Student: The target is a DUF504 domain-containing protein: MIIRDILNRLRWKGDANFDEVRIWYIDRGAPNDVGVIAGKDVEKIGKSFIYTKGKAIPFHRVIRITYGDEVLFDRFRKDSPESSS

The starting minibinder is: SERRMRQVVREEHENYEEQFRREIRKARRQLRQNSSRRARDEILDEFAEKIEGIFGQALQKIMQRLEGEGVDEDDVIDVLAERLNGLLSQ

Computed backbone of the complex, before any changes:
């Protein structure tokens, strides 16, 4: 699973700071039906879920992952680099 | 239909609810009794394995009961996860 692979690579990278990770997910009832998980709140990256203290979020609900300013995953953004110069 | 899918999820979750609750209580107790990062990582690894095993059994049964009804597995996962998260929030 691509989302799991991204998060595991960040978790196991030597000097990667997992606290710079942000994860956006579909969360019914939240403002705009979107929740955000800070990297520091991730307790375990499982096979099917991201676990926090009070939630298990299925990977398919994840819509965006960033590391600092870098977007690593965006389910709804099809923004390929333009083939232009 | 969504109504049928939600009914099947509810029925199957009721069959597995005590297993989820037992694992949640166990992990919470172990986390209270252990403060080292190594112990917490081991507790959470076991917790995740158990929860995902129970969830997978329930999901498989639900998908079998809904076979041929045009139900998307991701929708079933979402509804079953909502019920699991209700338990986690307690």

Tutor: All structures and binding changes here are computed predictions, not laboratory measurements.

Student: Does the binder variant R37A/A48L/E82R/N85F retain, exceed or fall short of the starting sequence's binding?

Tutor: It is predicted to fall far short, with no reliable placement on the target. Binder Arg37 has no stable contact, but Ala48 sits against target Lys44 and Tyr51, Glu82 pairs with target Arg61, and Asn85 hydrogen-bonds to the target's Ala56 backbone. Charge reversal or added bulk could be responsible.

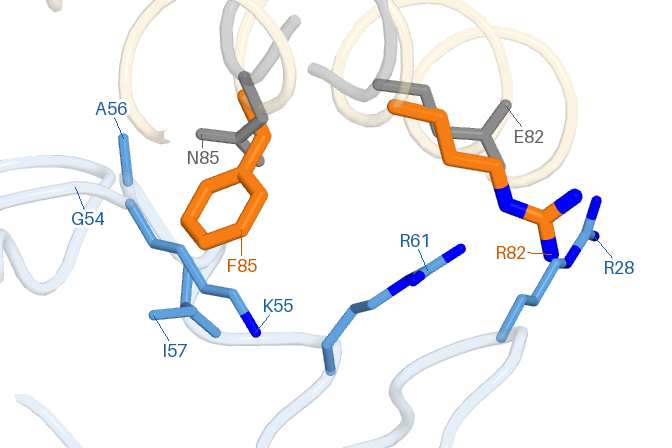
N85F and E82R overlaid on the starting pose near target Arg28, Gly54 to Ile57 and Arg61, with old side chains gray, new ones orange and target residues blue. In every panel, a dashed line is a polar contact in that particular model; the text goes by what most predictions agree on, which may be fewer bonds.

Student: Is D45E/E52Q/L88N expected to enhance or reduce affinity?

Tutor: Expected to reduce it greatly, leaving the pose uncertain. In the parent sequence, Asp45 forms a salt bridge with target Lys44, Glu52 hydrogen-bonds to target Tyr51 and the Lys47 and Ser48 backbone, and Leu88 rests on target Lys55 and Ala56. These three mutations' effects cannot be separated here.

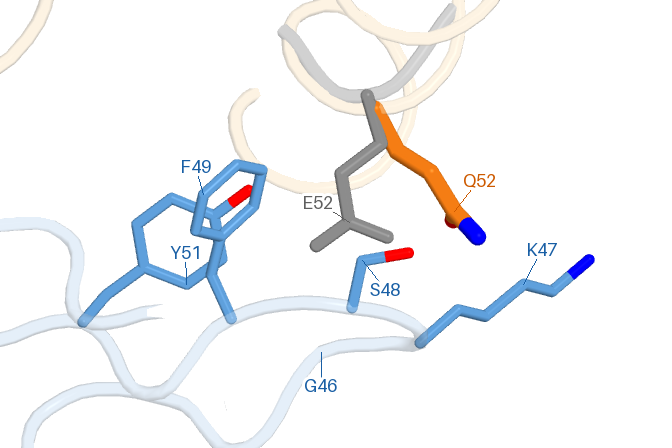
E52Q overlaid on the parent pose beside target Gly46 to Phe49 and Tyr51.

Student: What is your best estimate: does I77L strengthen, weaken or preserve binding?

Tutor: Weakens it, by this estimate. Leucine still meets target Pro58 and His60, but binder Asp74 loses its backbone hydrogen bond to His60. The different branching may shift the local fit.

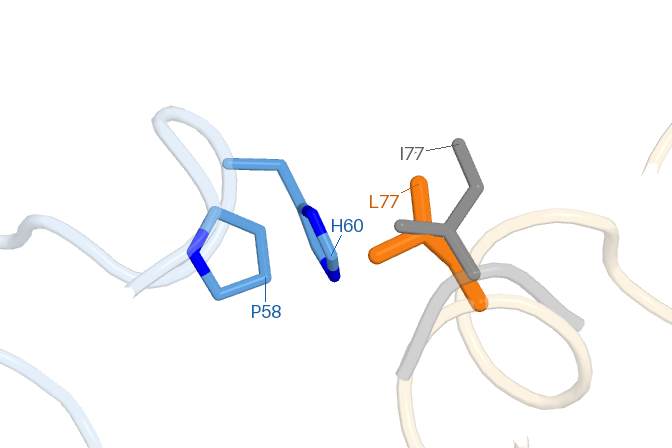
I77L beside target Pro58 and His60.

Student: How does D78W compare with the parent sequence?

Tutor: Its predicted binding falls short. Binder Asp78 hydrogen-bonds to target His60 and forms a salt bridge with Arg61. Tryptophan instead lies against target Ile26, Arg28 and Arg61, while binder Ile77 loses contact with target Pro58. The new packing apparently cannot repay those losses.

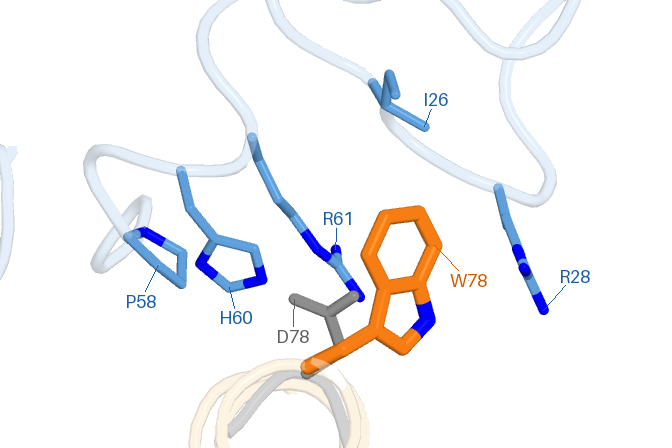
D78W among target Ile26, Arg28, Pro58, His60 and Arg61.

Student: Is L44E likely to be affinity-enhancing or affinity-reducing?

Tutor: Expected to be reducing. Binder Leu44 rests against target Glu43, so glutamate brings two negative charges together, and they probably repel.

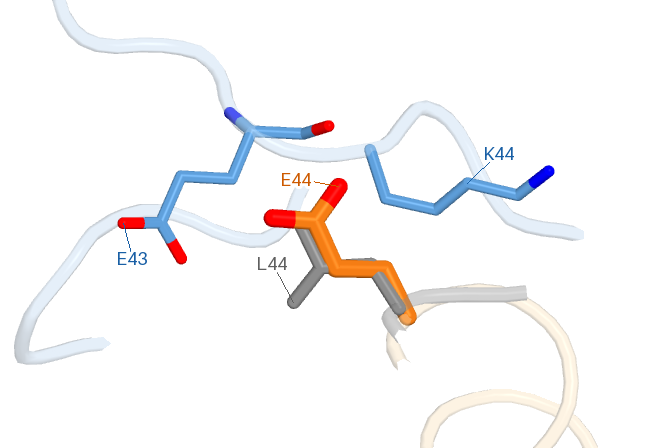
L44E beside target Glu43 and Lys44.

Student: Would I51Y/F55Y/I77S strengthen, weaken or preserve binding?

Tutor: Weaken it, in the prediction. Binder position 51 goes from grazing target Tyr51 to contacting target Phe49, Tyr51 and Ala56, and binder Tyr55 stays on Phe49. However, Ser77 loses target Pro58 and scarcely reaches His60. Binder Asp78's hydrogen bond to His60 also goes, as does packing on target Lys44 and Gly46. The losses seem to outweigh the gains.

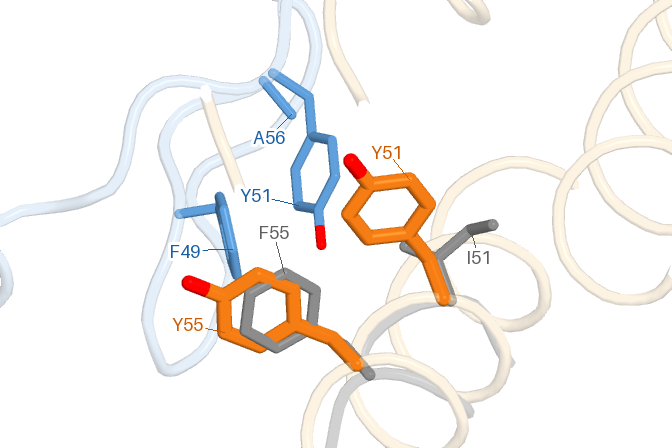
I51Y and F55Y beside target Phe49, Tyr51 and Ala56.

Student: Does I51E/F55M/D74E/E82L retain, exceed or fall short of the parent's binding?

Tutor: It is predicted to fall far short, with no dependable pose. It alters the binder's contacts with target Phe49 and His60, removes the acid paired with target Arg61, and puts a charge near target Tyr51. No single cause stands out.

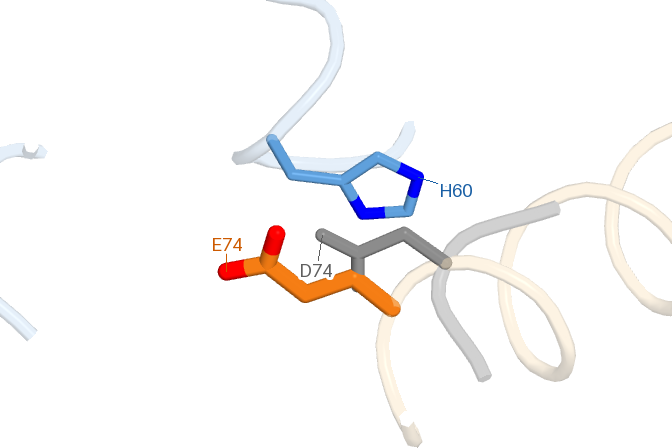
D74E beside target His60.

Student: Should L44Y/E52G/L88F raise or lower affinity?

Tutor: Expected to lower it sharply, and the binder finds no convincing placement. Glycine removes binder Glu52's hydrogen-bonding side chain and can destabilize a helix. Larger rings also replace the leucines touching target Glu43, Lys55 and Ala56, which may contribute.

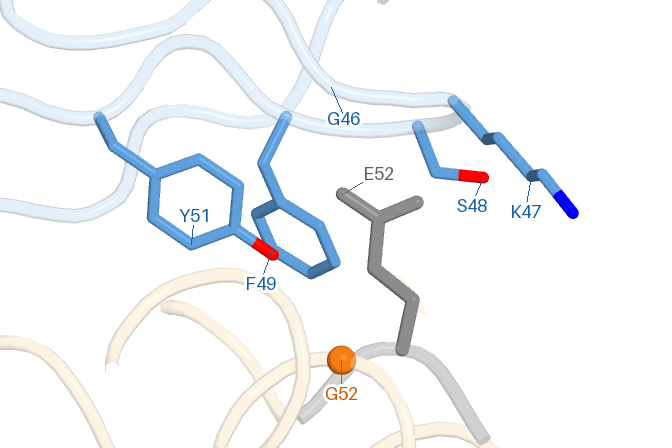
E52G beside target Gly46 to Phe49 and Tyr51.

Student: What is your estimate for E23P/R83Y/S89A?

Tutor: It strengthens predicted binding and becomes the parent sequence. Binder positions 23 and 83 make no lasting target contact before or after, and 89 only brushes target Gly54 either way. The contacts don't explain the gain.

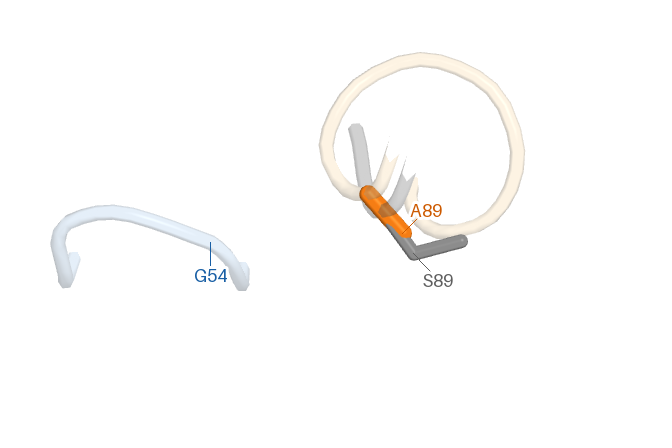
S89A beside target Gly54.

Student: How does E52Q/D74H/D78I/A81L compare with this parent?

Tutor: Its modelled binding falls far short, with no trustworthy pose. Binder Glu52 loses its charge, and isoleucine cannot make Asp78's polar bonds to target His60 and Arg61. Larger side chains also replace binder Asp74, against His60, and Ala81, against target Pro58. Any of these could matter.

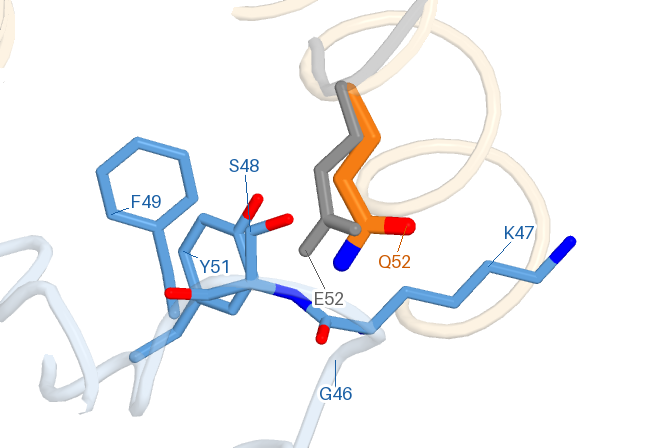
E52Q superimposed on the parent pose near target Gly46 to Phe49 and Tyr51.

Student: Is E52F alone expected to enhance or reduce affinity?

Tutor: Expected to reduce it greatly. This mutation by itself leaves the pose unresolved. Binder Glu52 nestles against the target's Gly46 to Ser48 loop, bonding to its backbone and to target Tyr51. A carboxylate suits backbone NH groups and a tyrosine hydroxyl, whereas phenylalanine cannot accept those bonds, which probably explains the loss.

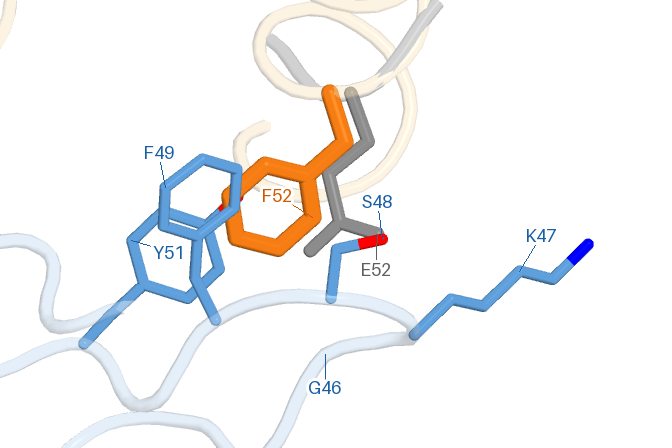
E52F overlaid on the parent pose beside target Gly46 to Phe49 and Tyr51.

Student: Does D74Y strengthen, weaken or preserve binding?

Tutor: Strengthens it, by this estimate, so Tyr74 joins the parent sequence. Both residues contact target His60, but an aromatic ring may offer the histidine a broader surface.

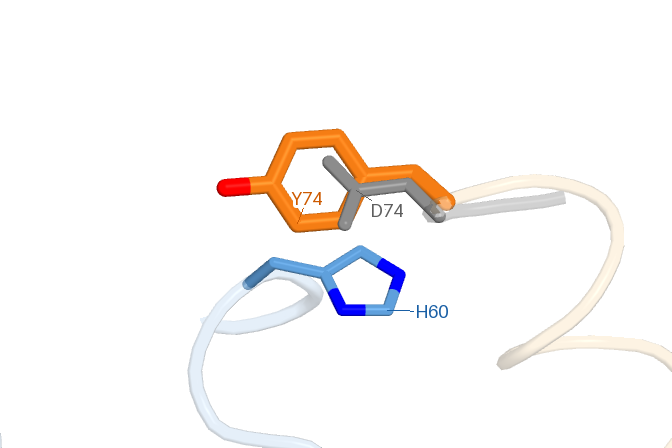
D74Y beside target His60.

Student: Does L88N retain, exceed or fall short of that binding?

Tutor: It is predicted to fall far short. Binder Leu88 lies against target Lys55 and Ala56, while asparagine only skims Gly54 and Lys55. Binder Glu52 also loses packing on target Ser48. Binder Glu82 gains a salt bridge with target Arg61, apparently too little to replace the nonpolar contact.

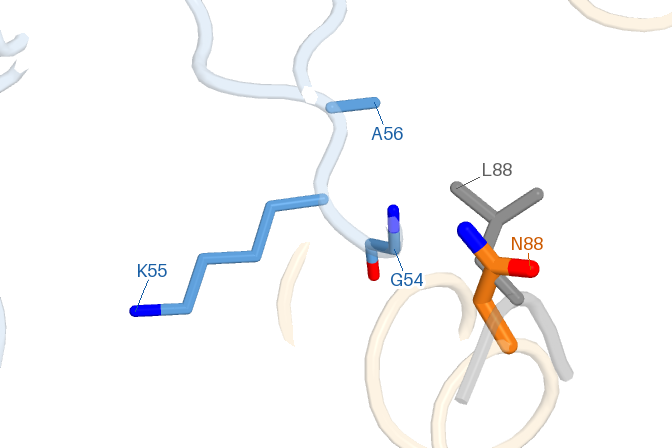
L88N beside target Gly54, Lys55 and Ala56.

Student: Is D78Q likely to enhance or reduce affinity?

Tutor: Expected to reduce it substantially. Glutamine hydrogen-bonds to target Arg61 but gives up aspartate's salt bridge there and its bond to target His60. Binder Tyr74 gains a backbone bond to His60 without rescuing the variant. Together with D78W, this suggests that a short, charged side chain matters here.

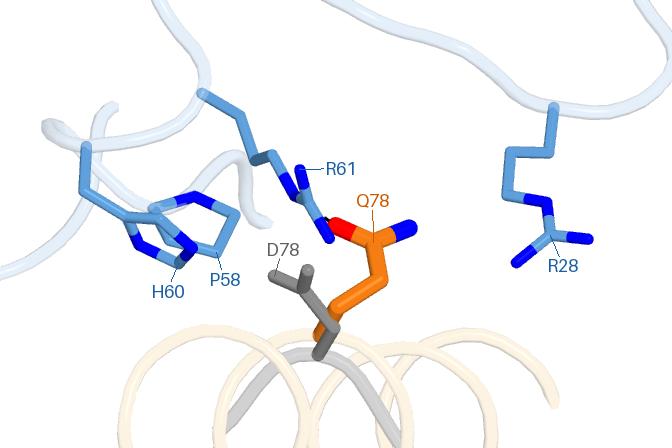
D78Q among target Arg28, Pro58, His60 and Arg61.

Student: Could you estimate the effect of N15R/D41E/D45S/I54T?

Tutor: It strengthens computed binding, and all four mutations carry forward. Binder Ser45 hydrogen-bonds to target Lys44 in place of the salt bridge, and binder Leu44 now contacts that lysine too. The other three positions have no consistent target contact before or after, though D45S cannot be credited alone.

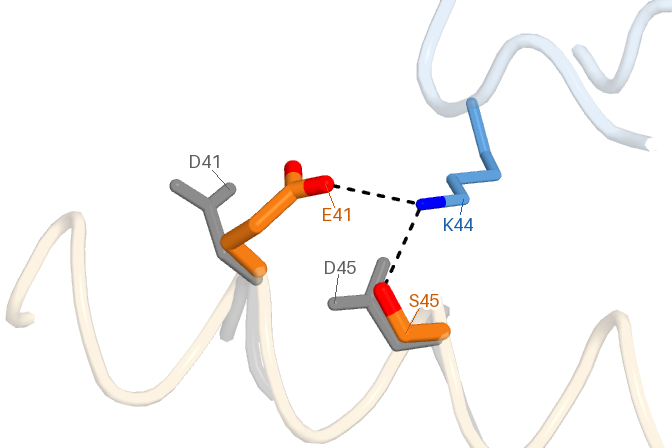
D45S and D41E with target Lys44.

Student: Does G53E/A58V/Y83R/A89S retain, exceed or fall short of the parent's binding?

Tutor: It roughly retains it, in the prediction, and the parent sequence stays unchanged. Binder positions 53, 58 and 83 still lack stable target contacts, and 89 still just grazes target Gly54.

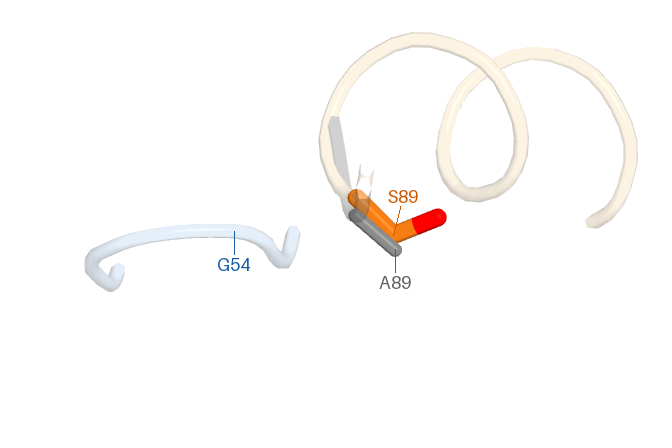
A89S beside target Gly54.

Student: Which design is best overall?

Tutor: The one carrying N15R/E23P/D41E/D45S/I54T/D74Y/R83Y/S89A, with a confidently modelled interface and far better predicted binding than the start: SERRMRQVVREEHERYEEQFRRPIRKARRQLRQNSSRRAREEILSEFAEKIEGTFGQALQKIMQRLEGEGVDEYDVIDVLAEYLNGLLAQ

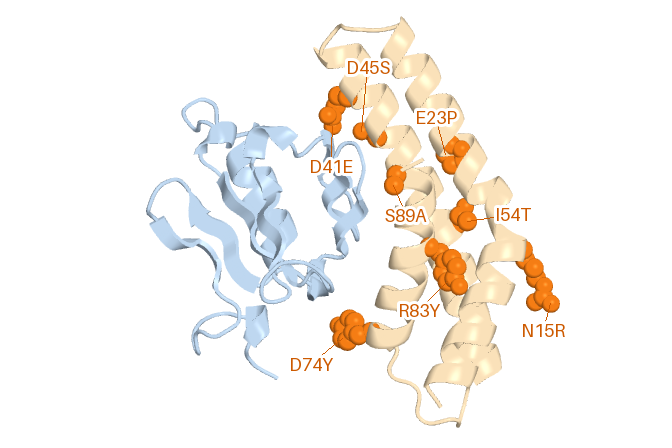
The whole final complex, with the target pale blue, the binder pale orange and side chains that differ from the start as orange spheres.

Student: What does this target want from a binder?

Tutor: The predictions favor two acidic anchors on the binder's second and third helices: Glu52 for the target's Lys47 to Phe49 backbone and Tyr51, and Asp78 for target His60 and Arg61. They also favor nonpolar Leu88 against target Gly54 to Ala56, Ile77 against target Pro58 and His60, and aromatic Tyr74 on that histidine.

Less certain, because no variant isolates them, are binder Phe47, Ala48, Ile51, Phe55 and Leu84 around target Phe49 and Tyr51, small Ala81 against target Pro58, and hydrogen bonds from binder Ser45 and Asn85 to target Lys44 and Ala56, respectively.

The predictions argue against trading either anchor for a neutral residue, putting an acid beside target Glu43, making binder position 88 polar, or reshaping Ile77 even to leucine.